# Designing a minibinder against a DUF3800 domain-containing protein

The target was a DUF3800 domain-containing protein from Actinomycetes.

Target sequence: MLMAYVDESGDTGLSVGSSHTYTLGVVLIDVDRWNDAFDEMISFRRRLRDTFGVPMRAEIKANYLLRNSGPFRDLGLSPAQRRIIFRAHLRELPRLPSRAFAVVVDKRSRRATSNSEIFDLGWETVLQRLERTSTYEKCSFMITHDEGENDAVRRWVRRARRHLTAGSAFGTGPILGAAPRLVDDPIARRSDQSYFIQMADLVAYAGFRSVISPGPTIAAVCPPSTWSEIGSATHTAVAKLRPRAAPGIVLR

Starting binder sequence: DLYESIKRILRALKREVKFNPEFKELVEKFEKALRKMKSGNVTKPEMDKFVNLLDSAEDHLHEAPKRR

Predicted structure:
């Protein structure tokens, strides 16, 4: 059984000033190895504490590293040190072990007419890739996601379990049984209580920046190359390699 | 720190609106964000929203044509 930890970067907005993308970052952990992954995560967080003074209970998110905010505000860490911390999280993914991918909905290449169109495309793509992965591995999967859009995610997943492919994302192809390997409703978790949701947040942000190059301030902490630090944990089977997308990026 | 970053980007947006009226809506969003932050009553989801707004505005400013 696979546990999928999902978090967002960007937004579903279509106004001036909205993010160019809606990105869903996914970290996959085999449930049978979850305790080993958690022990490695604890060991990693102890190394961060000992090296950089980051408290074990401090929530680590991309925006805190990029903006030197939240628990990082008073730690005195330079942009270069925060880049090391960001990179170190992605390099941890194979050591858990885990796999990671991201779905990037690029609004610049679409004529979307509603925010729900962006949301639906992102989540439909995540569910299809998780179903495909689980089918190939002959297992089931569950979803844990960052708290915030709980009702929308739950309603969408319940609908998708029964009606995923009704001619929306893949054209006129056969209607599939949606996601028969998905178990139960999605579980909402607070990111300050889950190291793996925090990992998903960083995966989502790195995926976003692999497609949307940042300016110098952000690039000092998360340059476009940050995605490649995932290394052997990159779930390359989620997409064919494309000229504008790194391995493990599902560009939509 | 976030507050100061928003103030800095707001000034850049106000300069840019002279050449790019599309940024007027973005200026209004930043002014609203500053007022909310001054109130001292900002939730964690609202703070995350302000960070996303800052990221987006910086990307749009980075893409704006350079002036002669």
């Amino acid at each position: 059984m696979l546990m999928a930890y999902v978090d967002e970067s960007g937004d579903t907005g279509l106004s001036v000033g909205s993010s160019h993308t809606y990105t869903l970052g996914v970290v996959l952990i085999d449930v049978d190895r979850w305790n080993d992954a958690f022990d490695e995560m604890i060991s990693f967080r102890r190394r961060l504490r000992d090296t950089f003074g980051v408290p074990m209970r401090a929530e680590i998110k991309a925006n805190y590293l990029l903006r030197n905010s939240g628990p990082f505000r008073d730690l005195g860490l330079s942009p270069a040190q925060r880049r090391i911390i960001f990179r170190a999280h992605l390099r941890e993914l194979p050591r858990l072990p885990s796999r990671a991918f991201a779905v990037v909905v690029d609004k610049r290449s679409r004529r979307a007419t509603s925010n729900s169109e962006i949301f639906d495309l992102g989540w439909e793509t995540v569910l299809q890739r998780l179903e495909r992965t689980s089918t190939y591995e002959k297992c089931s999967f569950m979803i844990t996601h960052d708290e915030g859009e709980n009702d929308a995610v739950r309603r969408w997943v319940r609908r998708a379990r029964r009606h995923l492919t009704a001619g929306s994302a893949f054209g006129t192809g056969p209607i599939l049984g949606a996601a028969p390997r998905l178990v139960d409703d999605p579980i909402a978790r607070r990111s300050d209580q889950s190291y793996f949701i925090q990992m998903a947040d960083l995966v989502a942000y790195a995926g976003f920046r692999s497609v949307i190059s940042p300016g110098p301030t952000i690039a000092a902490v998360c340059p476009p190359s940050t995605w490649s630090e995932i290394g052997s944990a990159t779930h390359t089977a989620v997409a064919k390699l494309r000229p504008r997308a790194a391995p493990g990026i599902v560009l939509r | 720190d976030l507050y100061e970053s928003i103030k800095r980007i707001l000034r850049a947006l106000k300069r840019e609106v002279k050449f790019n009226p599309e940024f007027k809506e973005l200026v209004e969003k930043f002014e609203k964000a500053l007022r909310k932050m001054k109130s001292g009553n900002v939730t964690k989801p609202e703070m995350d929203k302000f960070v996303n707004l800052l990221d987006s505005a910086e990307d749009h400013l980075h893409e704006a044509p350079k002036r002669r």

Every binding outcome here was computed from predicted structures, and nothing was measured.

## Helix 3 and the neighbouring edge of helix 2

The first trial combined L53I, L54Y, E58F and E63K, and predicted affinity was lower than for the starting design. That design remained the reference, the best binder so far and the basis for the next variant. Its Leu54 lay against target Arg67, its Glu58 formed a salt bridge with that arginine, and its Glu63 hydrogen-bonded to target His20. Binder Leu53 had no consistent partner. The variant could not be placed reliably, so the loss of the two acids was only one possible cause.

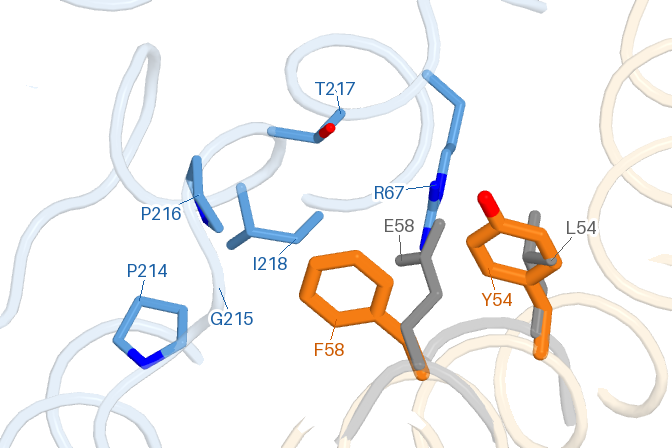
E58F and L54Y overlaid on the reference pose near target Arg67 and Pro214 to Ile218, with old side chains gray, new ones orange and target residues blue. These views use one predicted model apiece and draw its polar contacts as dashes; the text counts only contacts that most of the models share.

As for K29R, the binder was predicted to bind about as well as before, and the reference stayed. Binder Lys29, on helix 2, grazed target Ser15 and Val16. Arginine kept the charge and added only a glancing contact with target Gly17.

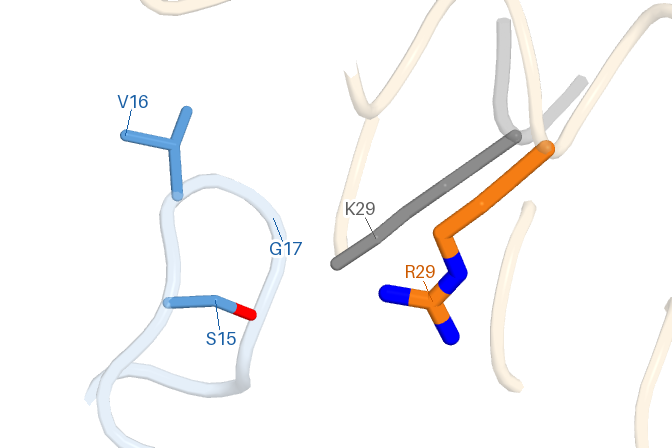
K29R beside target Ser15, Val16 and Gly17.

## The face toward target Asn63 and Arg67

The binder was changed by V51A. A large enhancement of predicted binding followed, and the variant became the reference. Both valine and alanine rested against target Asn63, so no new partner explained the gain. Alanine is smaller and suits a helix better, which may have let helix 3 sit more comfortably.

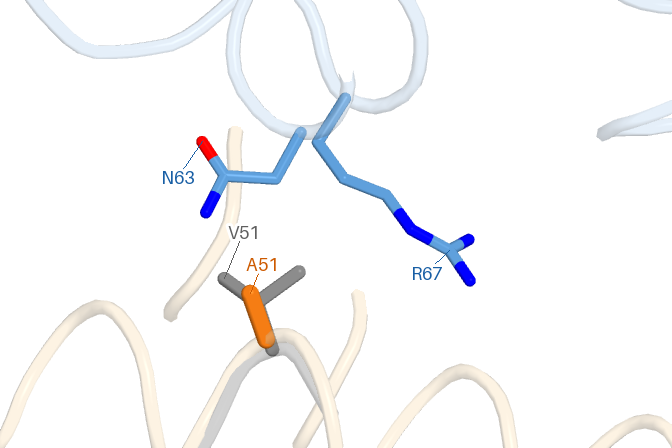
V51A near target Asn63 and Arg67.

The variant with D48T, L54F, D55N and E63K was predicted to bind far worse and was dropped. In the reference, binder Asp48 paired with target Lys61 and hydrogen-bonded to target Asn63, while binder Asp55 paired with target Arg67 and hydrogen-bonded to target Tyr205. The replacements neutralized both acids, added bulk beside target Arg67 and reversed the charge facing target His20. No dependable model of the complex emerged, and no single replacement could be blamed.

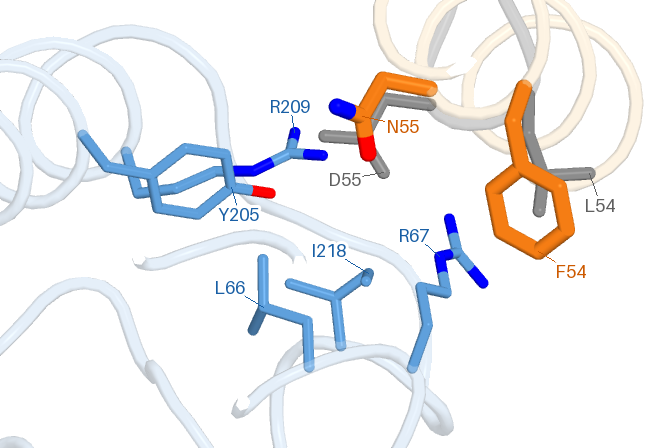
D55N and L54F overlaid on the reference pose near target Arg67, Tyr205 and Arg209.

All told, the D55T variant was expected to bind more weakly, and it was not kept. Threonine made a hydrogen bond to target Arg67 in place of the salt bridge and lost the bond to target Tyr205. Target Asn63 also switched partners, from binder Asp48 to binder Asn52. A neutral hydroxyl probably complemented this basic patch less well than a carboxylate.

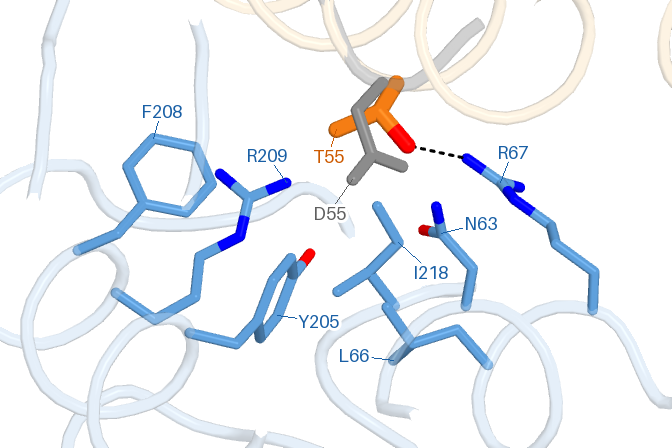
D55T among target Asn63, Arg67, Tyr205 and Arg209.

The binder bearing L54Y alone fell far short of the reference in predicted binding and was discarded. Leucine had lain against target Arg67, whereas with tyrosine the binder's placement became uncertain. There may have been too little room for an aromatic ring.

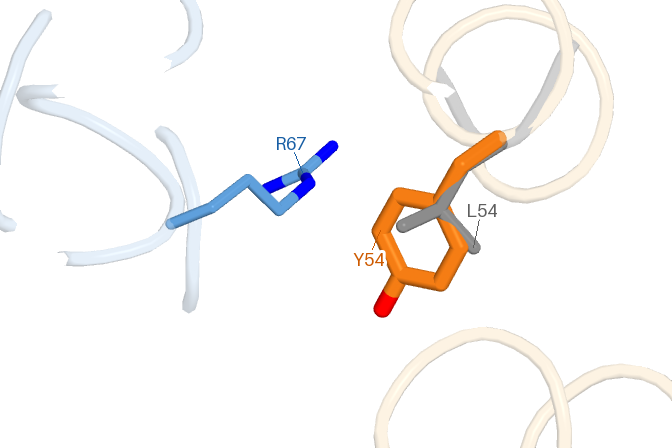
L54Y next to target Arg67.

For the variant with L54V and D59P, predicted affinity was far lower, leaving the reference unchanged. The replacements shortened the side chain beside target Arg67 and removed the acid that paired with target Arg209. Proline also tends to break helices, making it a plausible cause, but this trial neither separated the replacements nor yielded a trustworthy arrangement of the complex.

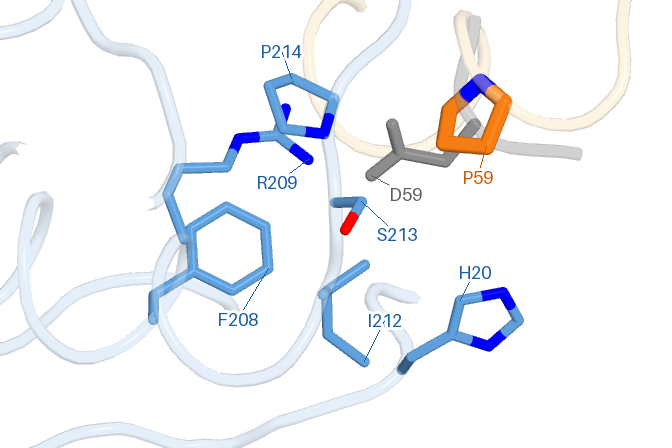
D59P overlaid on the reference pose near target His20, Phe208 and Arg209.

## In and around the contact face

As for L34I, the binder ended up binding better in the prediction and became the reference. Neither leucine nor isoleucine at this helix 2 position consistently touched the target, so the contacts did not explain the gain.

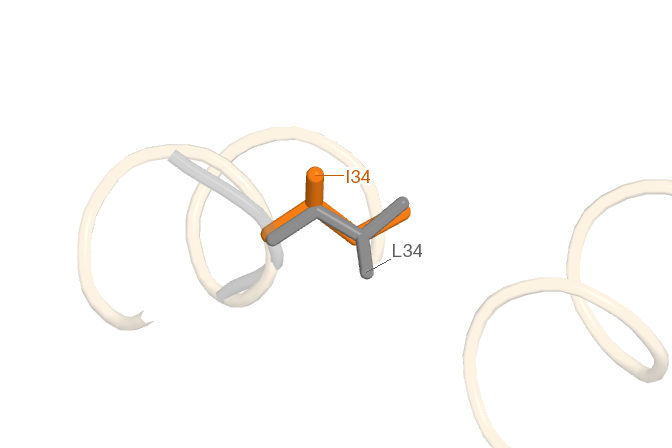
L34I, with no target residue near enough to be drawn.

The binder was next changed by E46D and D55T. Predicted binding was severely impaired, and neither was retained. Binder position 46 had no lasting target contact with either acid. Binder Thr55 again offered only a hydrogen bond to target Arg67, giving up the salt bridge and the contacts with target Tyr205. Binder Asn52 also left target Gly10 and Asp11 for target Asn63. The earlier trial of D55T alone suggested that it caused at least part of the loss.

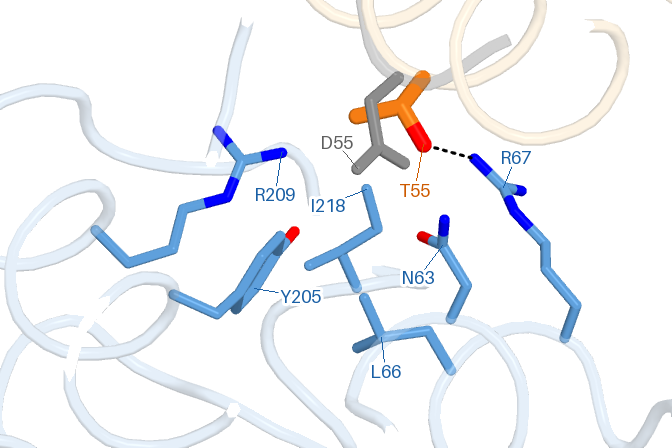
D55T with target Asn63, Arg67, Tyr205 and Arg209 around it.

## The target loop from Gly10 to His20 and the arginine patch

The variant with A12L, E25V, K29R and S56N was predicted to bind better, and all four entered the reference. Binder Ser56 had hydrogen-bonded to the backbone of target Ser19. The longer asparagine bonded to target Asp11 and the backbone of target Gly17, and lay along target Gly17 to Ser19.

On helix 2, binder Val25 settled against target Val16, which glutamate had only brushed. Binder Arg29 bonded to the backbone of target Gly17, whereas lysine in the preceding reference had bonded to target Ser15. Binder position 12 stayed out of regular contact. A closer fit to the loop was a reasonable explanation, though no replacement could be credited individually.

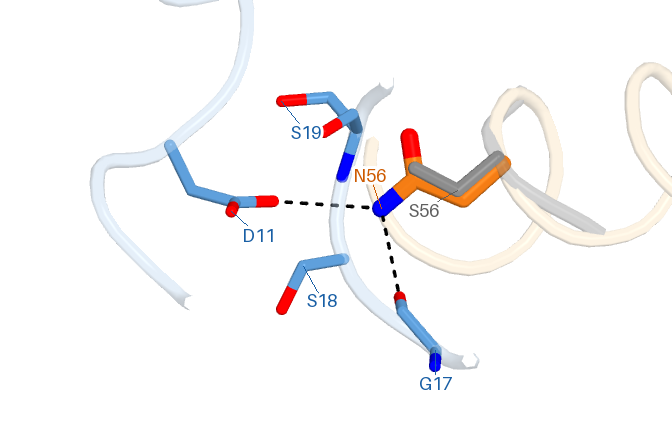
S56N beside target Asp11, Gly17, Ser18 and Ser19.

All told, the L54A variant was computed to bind more strongly, and it became the reference. Alanine scarcely reached target Arg67, on which leucine had rested. However, binder Leu2 and Ser5 on helix 1 now lay against that arginine, with Leu2 adding a hydrogen bond between the backbones. Trimming the side chain may have made room for helix 1, consistent with the loss seen for tyrosine.

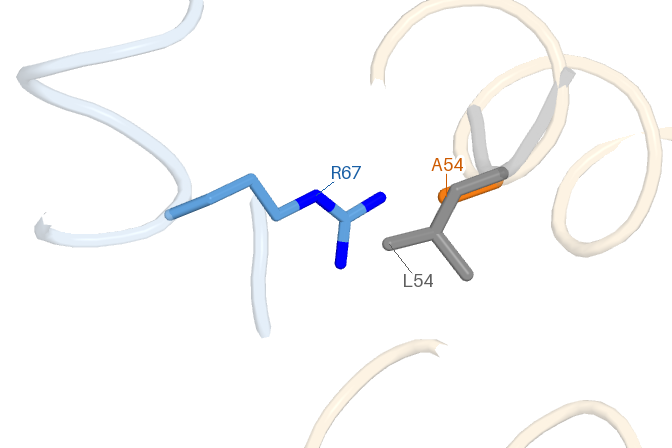
L54A next to target Arg67.

The binder bearing N52K greatly underperformed the reference in predicted binding and was set aside. Asparagine had fitted against target Gly10 and hydrogen-bonded to target Asp11. Lysine only skimmed the glycine and formed no salt bridge with the aspartate, despite its opposite charge. A new contact between binder His60 and target Val16 did not compensate. The spot seemed to suit a short polar side chain.

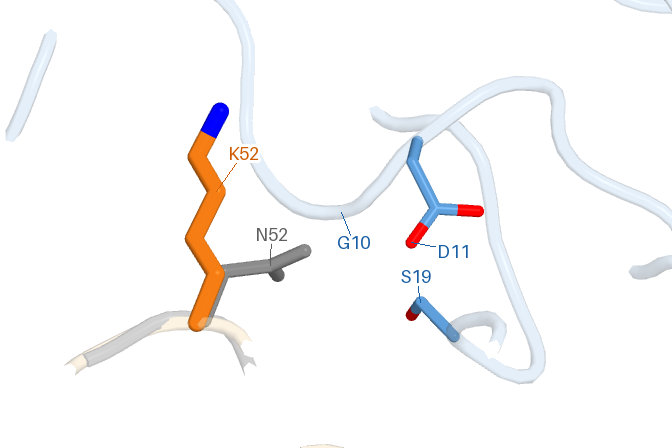
N52K near target Gly10, Asp11 and Ser19.

With L26H, A54Y, N56H and D59Q together, predicted affinity was far lower, and the reference stood. Binder Leu26 had lightly touched target Val16 and Gly17. The other replacements put a ring beside target Arg67, removed the amide bonded to target Asp11 and Gly17, and neutralized a partner of target Arg209. The modelled complex was too uncertain to show new contacts, although tyrosine at binder position 54 had already been unfavorable by itself.

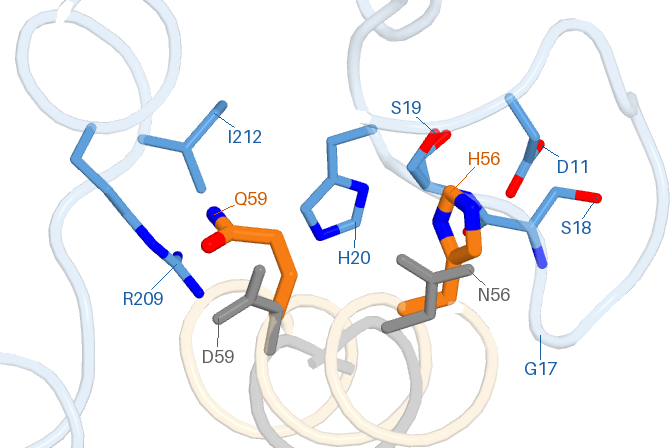
D59Q and N56H overlaid on the reference pose near target Asp11, Gly17 to His20 and Arg209.

As for D55N, predicted binding ended up far worse, so aspartate stayed. In this reference, binder Asp55 formed salt bridges with target Arg67 and Arg209, and both bonded to and leaned on target Tyr205. Asparagine instead hydrogen-bonded to target Asn63 and Arg67 and touched target Ile218. Binder Asp48 lost its bond to target Asn63, and binder Asn52 turned to that residue from target Asp11. Since asparagine and aspartate are nearly the same size, the loss pointed to charge.

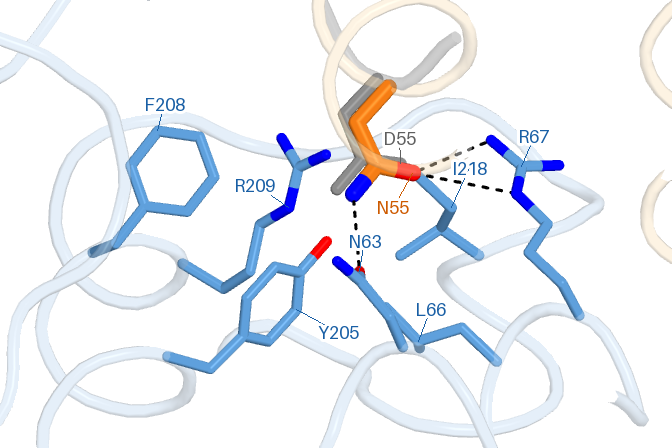
D55N among target Asn63, Arg67, Tyr205, Arg209 and Ile218.

## Helix 2 beside target Val16

The binder was changed by L26V and K38E. Predicted binding was enhanced, and both were carried forward. Binder Val26 nestled against target Val16, whereas leucine had only grazed target Val16 and Gly17. Binder position 38 had no regular partner with either charge. Closer nonpolar contact may have helped, but an indirect effect of the charge reversal could not be excluded.

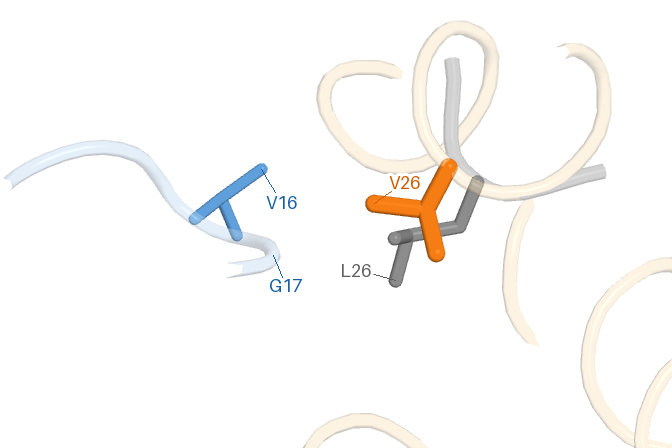
L26V beside target Val16 and Gly17.

The R29H variant was predicted to bind about as well as the reference, which kept its arginine. That side chain now only brushed target Ser15 and Gly17, and histidine made no lasting contact. Together with K29R, this suggested that the position contributed little.

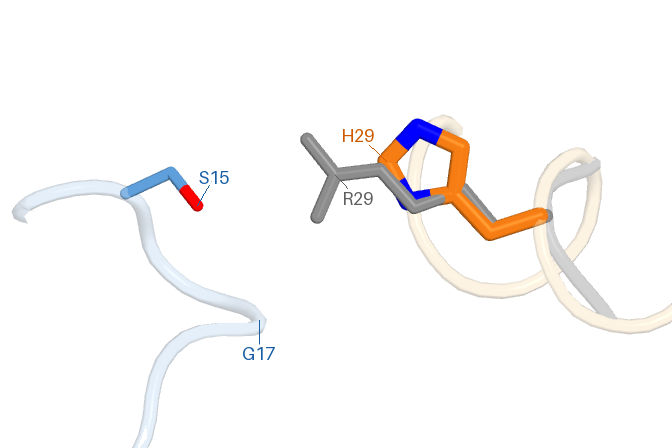
R29H near target Ser15 and Gly17.

## The middle of helix 3

All told, D55N, made on the updated reference, was expected to bind far more weakly and was not adopted. The salt bridges to target Arg67 and Arg209 and the contacts with target Tyr205 again gave way to hydrogen bonds with target Asn63 and Arg67. Binder Asn52 left target Gly10 and Asp11 and replaced binder Asp48 as a partner of target Asn63. The recurrence suggested that the carboxylate also helped hold neighbouring contacts in place.

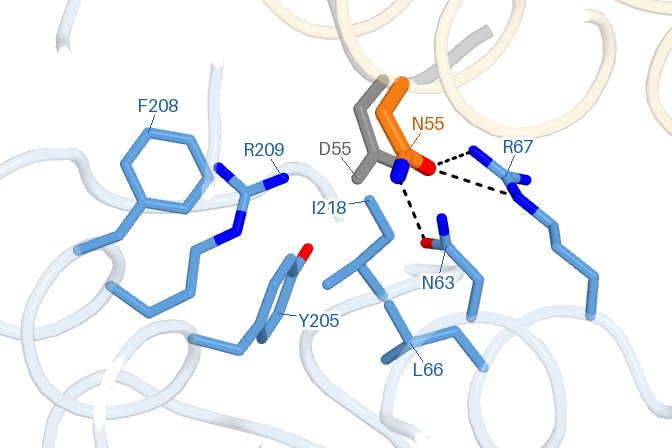
D55N surrounded by target Asn63, Arg67, Tyr205 and Arg209.

## The whole interface

The best design overall carried A12L, E25V, L26V, K29R, L34I, K38E, V51A, L54A and S56N. It was predicted to bind far better than the start, and its interface was modelled with confidence.

Final binder sequence: DLYESIKRILRLLKREVKFNPEFKVVVERFEKAIRKMESGNVTKPEMDKFANLADNAEDHLHEAPKRR

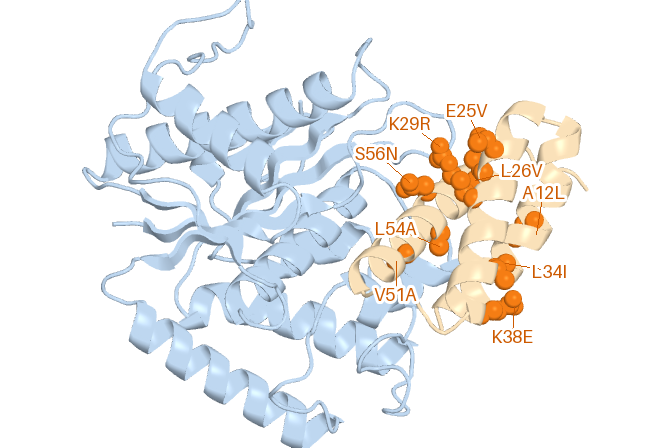
The final complex, with the target pale blue, the binder pale orange and side chains that differ from the start as orange spheres.

The predictions favored an acidic face on binder helix 3. The clearest requirement was binder Asp55, which engaged target Arg67, Arg209 and Tyr205. Binder Asp48, Glu58, Asp59 and Glu63 met target Lys61, Arg67, Arg209 and His20, respectively, though none was tested alone. Binder Lys44, never varied, paired with target Glu59.

They also favored small side chains at binder positions 51 and 54, where each alanine helped by itself, and a short amide at position 52 facing target Gly10 and Asp11. Binder Asn56 along the target loop and valines at binder positions 25 and 26 near target Val16 were supported only in combinations. Binder Ile34 helped without a steady contact, and position 29 tolerated lysine, arginine or histidine.

The predictions argued against neutralizing binder Asp55, placing lysine at position 52 or putting a bulky ring at position 54. Less directly, they also discouraged proline within helix 3.